Researcher: The target is the HpcH/HpaI aldolase/citrate lyase domain-containing protein from Sphaerotilaceae.

Target sequence: MDNPRIDSKGQGPTGKENVMRWQVAVGSSQDAAAAVRAGALGLDLQTAPPERVRAICAQVRNQADGIVIDAALPALAGPSALQARLQPLRDAGVDRIAVPLGEGAGAVPLLRLIAAARPEAGQPLLMPVLALPLLAGAPQAGAVDRLEALASLARQQRVRALLIDLETGAPEPGAIWRQRPVGSRLPLLVRDLQAAGIEVGLRVAVRREQIGRLADWAPDFATLVCQERGAHGEPVLDVDRLLERLRDPRTPQCRPALAA

Starting nanobody, numbered sequentially along the chain: QVQLVESGGGVVQPGRSLRLSCAASGFTGSVFHMGWYRQAPGKQRELVASIFIVGGSTNYADSVKGRFTISRDNSKNTMYLQMNSLKPEDTAVYYCATLVRESNFQNYYLHWGQGTQVTVSS

Structure prediction before any mutation:
């Protein structure tokens, strides 16, 4: 009888649990170092200038192995600007480059360029960003409809990863979390994209009480816009509480990835 | 494959000490966090102590602060839990866990050991 250890409720450890990668948005070498010490599994350098991106990458690689580092491009004037904007970041040491799609007609051609890109070994993965608050030129239900349409196109184009940004363009941190169409529809969209083989991330402002909702959405990674800092400027991540919540049997992420 | 082997459990009288060890092997990636968890009969599994690999900072459950000490031997990839002034309520199965980013994957995994029983009774 194969008897893995089981807690008193019949839901013991199974030897291995897939966990969401939590990343921290930072803008300086000092903040990056603090985030790593606080337990970040990745960093989002946002639109930091390329020379700062390079410096942060060099420092973080010396500090720890295995930290995922993302950088982002600023909004592009059009799809033809992509290559020139990528050039300064190609050798900076990041793992992925986030490319904002925007809300205009250029989003579809840009998405096709991103999907057609195949990184060579050692080159960063391009990842489209869908900023939900920027899609809300109309009522909230309209923004989620536009998000779903762009995500469907990303699925058709077989992008490898995408980031759904709940914060850029929002009137205040966390405003989007409290909106009913987001809470009810986003989890379904995340699961549909994941079923198509796409790594899905969320950029979100989070406080401790919101971790349960994030775990219910079960993204592959989350970029946390941390609203609390400790006495030494470090982001308050509370890694142990994240791990406890993600392992709660009522949380979708408590189950291992069983695709294998 | 990743293996975590706990040892050092046993039956002791209240007020005595035990030292748990967790030997880790088989990693193909980076280790970020190691911790001890425990589960008593009829109760939820709870954190006891943890250590972040970068910087070595530690965290403890309130119920064990001042009595338990987590430490790590970098050269042996082994984590320890020194448990002093043991009480009957410390009776539980103690599990070692480690958070790892495996090579060639973007995913992070929390790996668990098989557990070691600690019983504190007169």
């Amino acid at each position: 009888m194969d008897n893995p250890r089981i807690d008193s409720k019949g839901q013991g450890p199974t030897g291995k649990e897939n966990v969401m990668r939590w990343q921290v948005a930072v803008g300086s070498s000092q903040d990056a170092a603090a985030a790593v010490r606080a337990g970040a599994l990745g960093l989002d350098l946002q639109t930091a200038p390329p020379e700062r991106v390079r410096a942060i990458c060099a420092q973080v690689r010396n500090q720890a192995d295995g930290i995922v580092i993302d950088a982002a491009l600023p909004a592009l004037a059009g799809p033809s600007a992509l290559q020139a904007r990528l050039q300064p970041l190609r050798d900076a040491g990041v793992d992925r480059i986030a490319v904002p799609l925007g809300e205009g007609a250029g989003a579809v051609p840009l998405l096709r360029l991103i999907a057609a890109a195949r990184p060579e070994a050692g080159q960063p993965l391009l990842m489209p960003v869908l900023a939900l608050p920027l899609l809300a030129g109309a009522p909230q239900a309209g923004a989620v409809d536009r998000l779903e349409a762009l995500a469907s196109l990303a699925r058709q184009q077989r992008v490898r990863a995408l980031l759904i940004d709940l914060e850029t363009g929002a009137p205040e941190p966390g405003a989007i979390w409290r909106q009913r169409p987001v809470g009810s529809r986003l989890p379904l969209l995340v699961r549909d994209l994941q079923a198509a083989g796409i790594e899905v991330g969320l950029r979100v402002a989070v406080r401790r009480e919101q971790i349960g909702r994030l775990a219910d959405w079960a993204p592959d990674f989350a970029t946390l816009v941390c609203q609390e800092r400790g006495a030494h400027g470090e982001p308050v991540l509370d890694v142990d509480r994240l791990l406890e919540r993600l392992r709660d049997p009522r949380t979708p992420q408590c189950r291992p990835a069983l695709a294998a | 494959q990743v293996q975590l082997v706990e040892s050092g459990g046993g039956v002791v009288q209240p007020g005595r000490s035990l030292r748990l060890s967790c030997a880790a092997s088989g990693f193909t990636g980076s280790v970020f966090h190691m911790g001890w968890y425990r589960q008593a009969p009829g109760k939820q599994r709870e954190l006891v102590a943890s250590i972040f690999i970068v910087g070595g900072s530690t965290n403890y459950a309130d119920s064990v602060k001042g009595r338990f000490t987590i430490s790590r031997d970098n050269s042996k990839n082994t984590m320890y839990l020194q448990m002093n002034s043991l009480k009957p309520e410390d009776t539980a199965v103690y599990y070692c866990a480690t958070l790892v980013r495996e090579s060639n994957f973007q995913n992070y995994y929390l790996h668990w050991g098989q557990g070691t029983q600690v019983t504190v009774s007169s």

Modeller: All structures and binding effects here are computed, not measured.

Researcher: What does V54T do in the nanobody's CDR2?

Modeller: V54 rests against target V36. The mutant is predicted to bind worse, so valine stays. No reliable pose emerges, but threonine swaps a methyl for a hydroxyl, which probably suits that nonpolar neighbour less well.

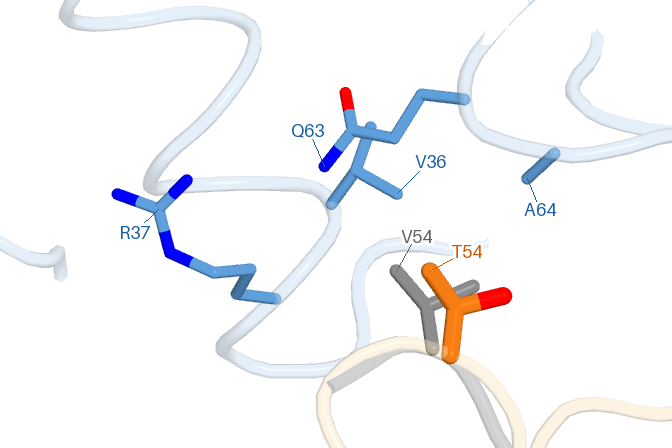
V54T laid onto the parent's pose, with the old side chain gray, the new one orange and target residues, including V36 and R37, blue. Throughout, dashed lines are the polar contacts of just the one model drawn; the text goes by what most predictions agree on, which may be fewer bonds.

Researcher: And H33K, in CDR1?

Modeller: H33 hydrogen-bonds to target D240 and touches L243. Predicted affinity decreases sharply. Lysine's placement is uncertain; although its charge complements aspartate, a long, flexible chain may fail to reproduce the compact ring's fit.

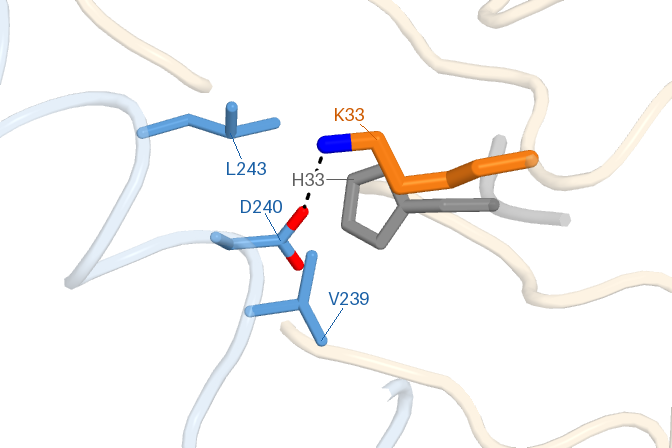
H33K beside target V239, D240 and L243.

Researcher: What about Q106D and Y108V together, in CDR3?

Modeller: Q106 hydrogen-bonds to target E199 and, through its backbone, R21. Y108 pairs backbones with target V19, lies against R21 and L41, and hydrogen-bonds to the backbones of L41 and G66. This mutant ranks far worse, with no dependable structure. Aspartate might repel target E199 and valine might leave a gap, but their effects cannot be separated.

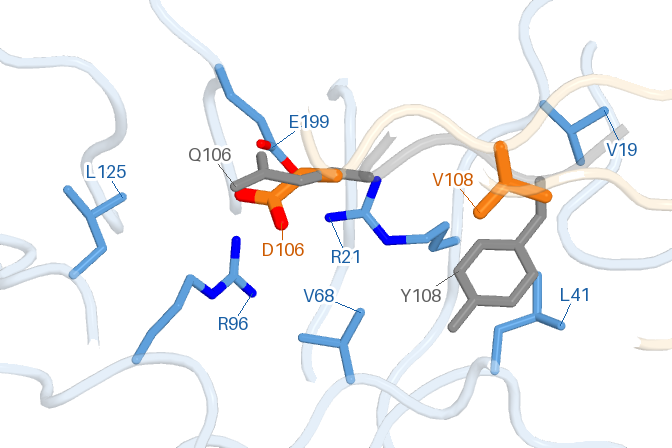
Q106D and Y108V with target V19, R21, L41 and E199.

Researcher: How does F32E fare?

Modeller: F32, in CDR1, sits against target L41, G66 and I67. The replacement is predicted to be severely damaging. Its contacts are unresolved, but burying a charge on this largely nonpolar patch is likely to be costly.

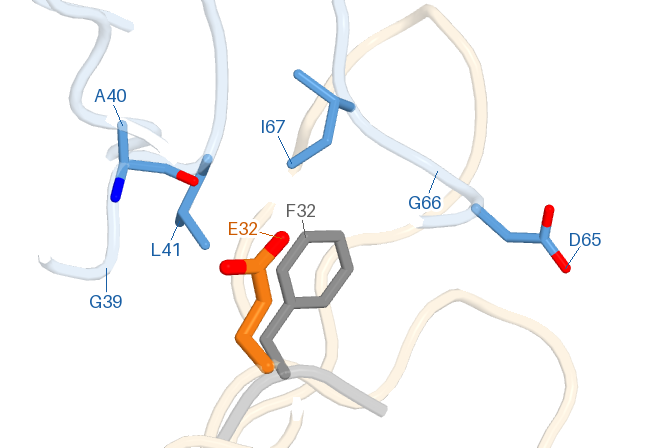
F32E overlaid on the parent's pose, near target L41, G66 and I67.

Researcher: What happens with S50K?

Modeller: S50, in CDR2, also hydrogen-bonds to target D240. Predicted affinity decreases. Without a trustworthy pose, I can only suggest that lysine is too long for a spot where binder H33, L47 and N59 already gather around the same aspartate.

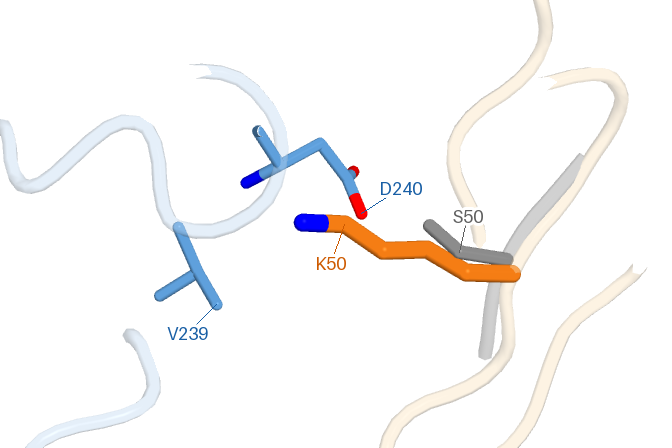
S50K placed on the parent's pose, beside target V239 and D240.

Researcher: And Y109E?

Modeller: Y109, in CDR3, lies along target strand residues K16, E17 and N18. The mutant ranks worse, and its arrangement is unclear. Glutamate lacks the ring's broad surface, and target E17 may offset any attraction to K16.

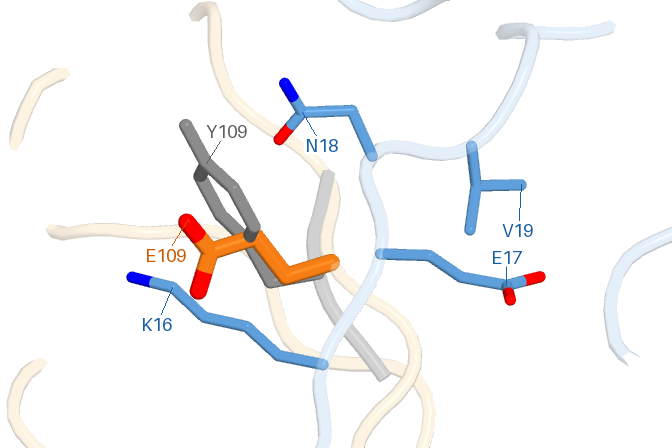
Y109E alongside target K16, E17 and N18.

Researcher: What does Y108Q do on its own?

Modeller: It removes the ring lying against target R21 and L41, and the mutant is predicted to bind much worse. Glutamine cannot be placed with confidence. It can still form hydrogen bonds, so lost aromatic packing seems the likelier cause.

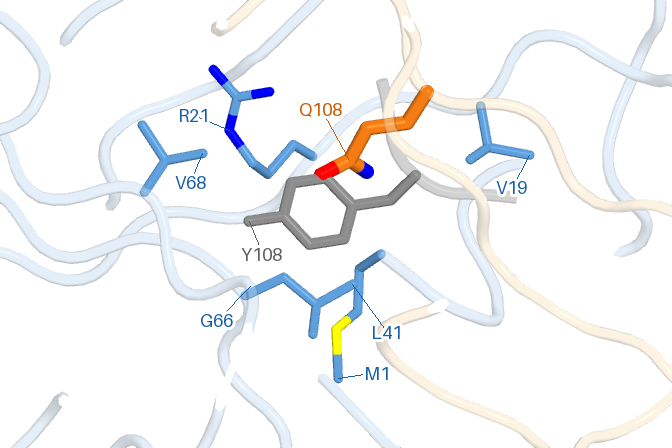
Y108Q among target V19, R21, L41 and G66.

Researcher: How about L110Y, further along CDR3?

Modeller: L110 makes a backbone-to-backbone hydrogen bond with target E17 and contacts R247. Predicted affinity decreases greatly. The new geometry is uncertain, but the bulkier ring may crowd the site and disturb that backbone pairing.

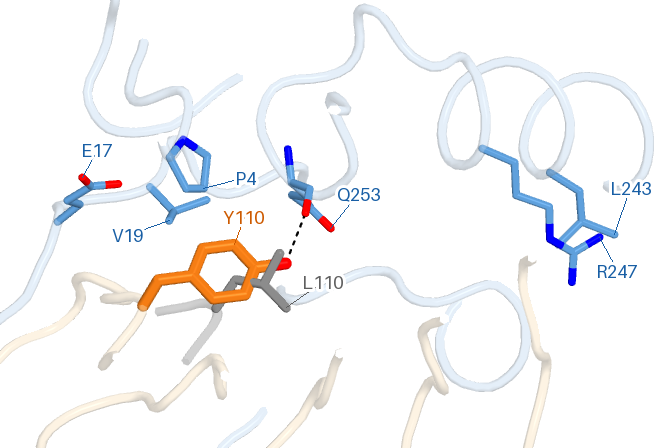
L110Y with target E17, V19, L243 and R247.

Researcher: What is the effect of E102T?

Modeller: E102, in CDR3, forms a salt bridge with target K16. Threonine is predicted to be highly damaging. No convincing pose results, though a short, neutral side chain cannot keep the charge pair, which plausibly explains the loss.

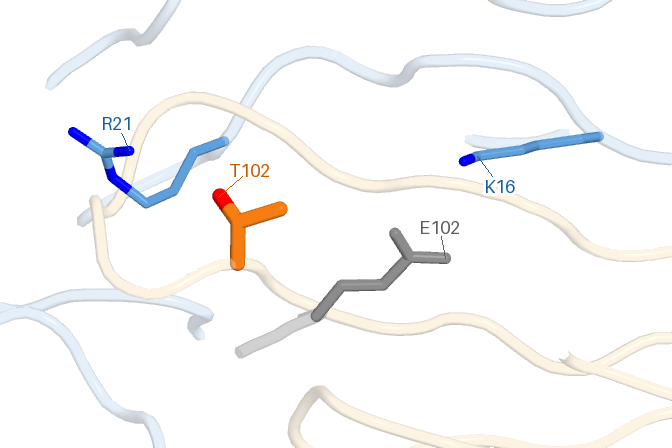
E102T superimposed on the parent's pose, with target K16 and R21.

Researcher: And R101F combined with E102Q?

Modeller: R101 touches target G66 and hydrogen-bonds to its backbone, while E102 pairs with target K16. The combination ranks far worse, so the parent is still the starting design. The new contacts are unknown. Neither side chain can preserve its predecessor's full interaction, and E102T suggests that losing the salt bridge could suffice.

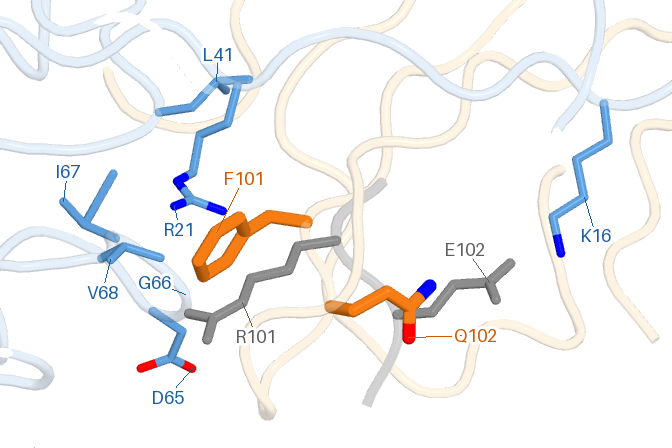
R101F and E102Q laid onto the parent's pose, near target K16, G66 and V68.

Researcher: What about G55S with Y108F?

Modeller: G55, in CDR2, has no consistent target contact; Y108 lies on target R21 and L41, with hydrogen bonds to the V19, L41 and G66 backbones. This mutant is predicted to bind far better and becomes the parent.

S55 meets target R37 and hydrogen-bonds to its backbone. F108 loses the bonds to target L41 and G66, keeps the V19 pairing and ring packing, and adds V68. Elsewhere, binder L99 reaches target L243, binder Q106 touches target V68, and binder W112 hydrogen-bonds to target E17. Serine's new bond and a less polar ring may both help, but neither is isolated.

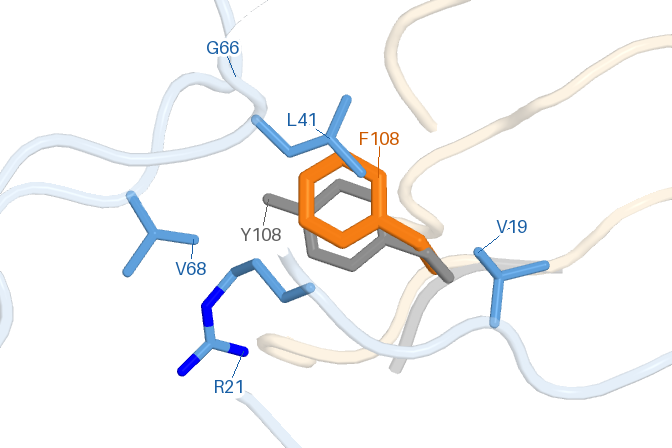
Y108F amid target V19, R21, L41, G66 and V68.

Researcher: How does F105S compare with that parent?

Modeller: F105, in CDR3, has no lasting contact with the target. Predicted affinity increases, and the replacement is carried forward. Serine has no steady partner either. Binder Y109 picks up packing against target E17, but the contacts do not clearly explain the gain.

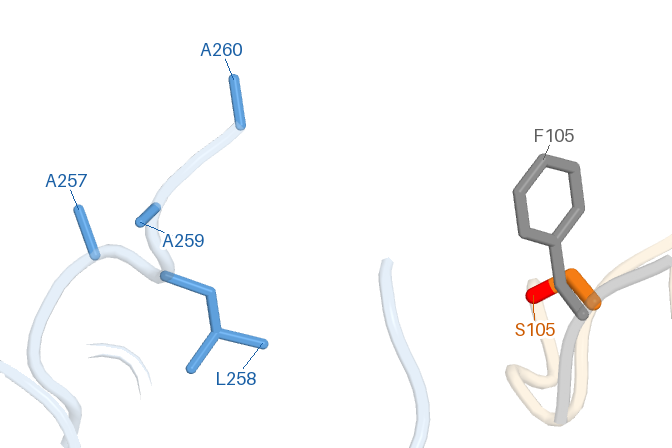
F105S with target A257, L258, A259 and A260.

Researcher: What do H33Q and N107R do together?

Modeller: H33 now touches target V239 and L243 while bonding to D240; N107, in CDR3, only grazes target N18. The mutant ranks far worse and is set aside.

The nanobody shifts: Q33 meets target L258, R107 forms a salt bridge with target D220, and R101 bonds to the backbone of target I67. Binder L47 and S50 lose target D240, and binder V54 loses target V36. The new contacts apparently fail to compensate, though either replacement could drive the shift.

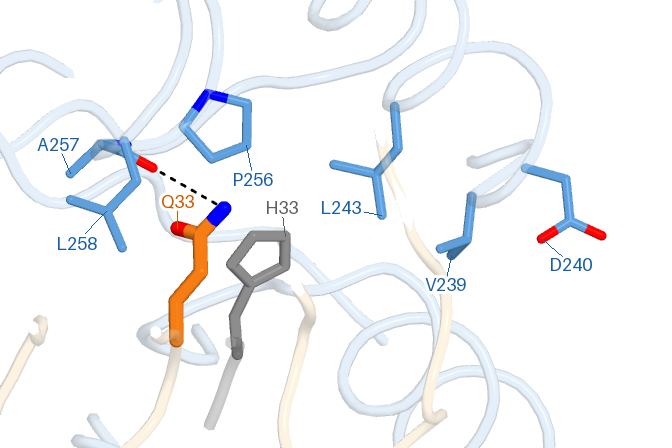
H33Q with target V239, D240, L243 and L258.

Researcher: And F108R?

Modeller: F108 pairs backbones with target V19 and nestles against R21, L41 and V68. Arginine is predicted to be very damaging. Its position is unsettled, but it would bring positive charge near target R21 and nonpolar side chains. Together, the replacements here suggest a preference for an aromatic ring.

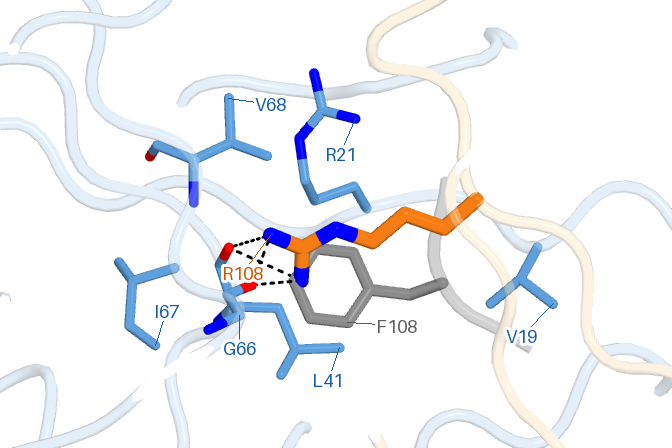
F108R among target V19, R21, L41 and V68.

Researcher: What happens with F52I, in CDR2?

Modeller: In this parent, F52 rests on target G39. The mutant is predicted to bind better and becomes the new parent. I52 touches both target G39 and V239, so its smaller, branched shape may fit between them more comfortably.

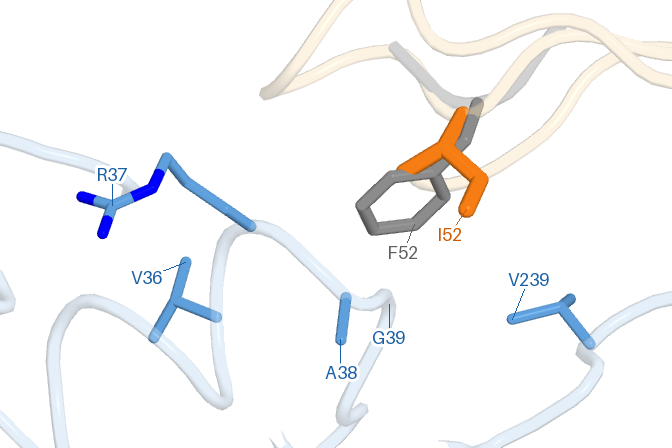
F52I beside target V36, G39 and V239.

Researcher: How about R101P?

Modeller: R101 bonds to the backbone of target G66 and lies against G66 and V68, close to the like charge of target R61. Predicted affinity decreases steeply, and no reliable pose is available. Proline cannot donate that hydrogen bond and may distort CDR3, probably outweighing any relief from repulsion.

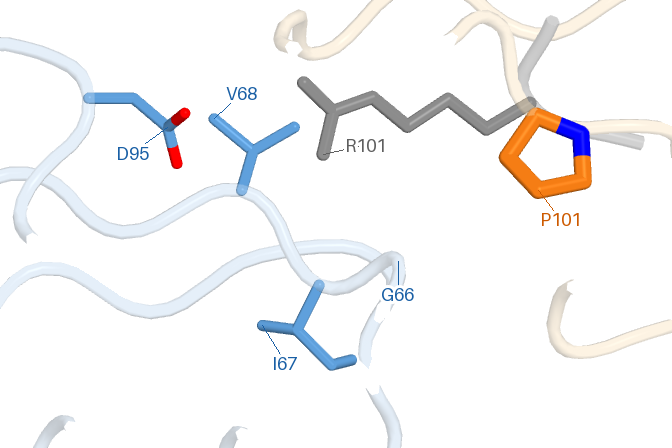
R101P overlaid on the parent's pose, near target G66, I67 and V68.

Researcher: Which design ranks best overall?

Modeller: The one carrying F52I, G55S, F105S and Y108F. It ranks far better than the start, and its interface is confidently predicted.

Its sequence is: QVQLVESGGGVVQPGRSLRLSCAASGFTGSVFHMGWYRQAPGKQRELVASIIIVSGSTNYADSVKGRFTISRDNSKNTMYLQMNSLKPEDTAVYYCATLVRESNSQNFYLHWGQGTQVTVSS

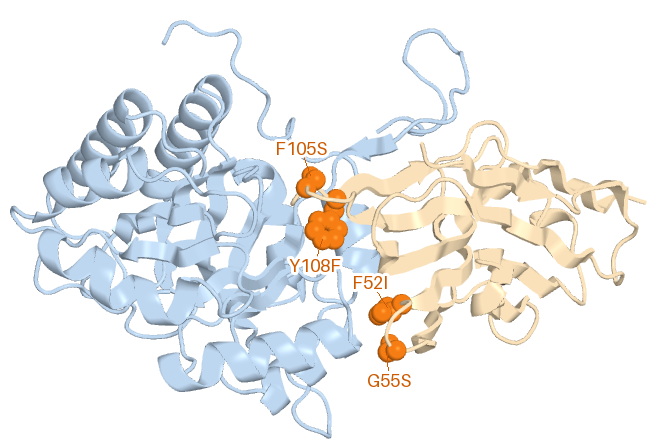
The whole final complex, with the target pale blue, the binder pale orange and side chains that differ from the start as orange spheres.

Researcher: So what does this target want from a binder?

Modeller: The predictions favor backbone pairing from binder 108, 110 and 112 to target V19, E17 and G15, with aromatic rings at binder 32 and 108 around target L41. At target K16, they favor an acidic partner, binder E102, with binder Y109 alongside. Binder R101 supplies a hydrogen bond to the backbone of target G66.

Target D240 appears to prefer compact hydrogen-bonding partners, here binder H33, S50 and N59. In CDR2, branched nonpolar I52 and V54 suit target V239 and V36. Serine is favored at binder 105, for unclear reasons, and accompanies F108 at binder 55, where its separate contribution is unknown.

In the binder, the predictions argue against lysine at 33 or 50, a charged or polar chain replacing the rings at 32, 108 or 109, threonine at 54, proline at 101, a neutral residue at 102 and a bulky ring at 110.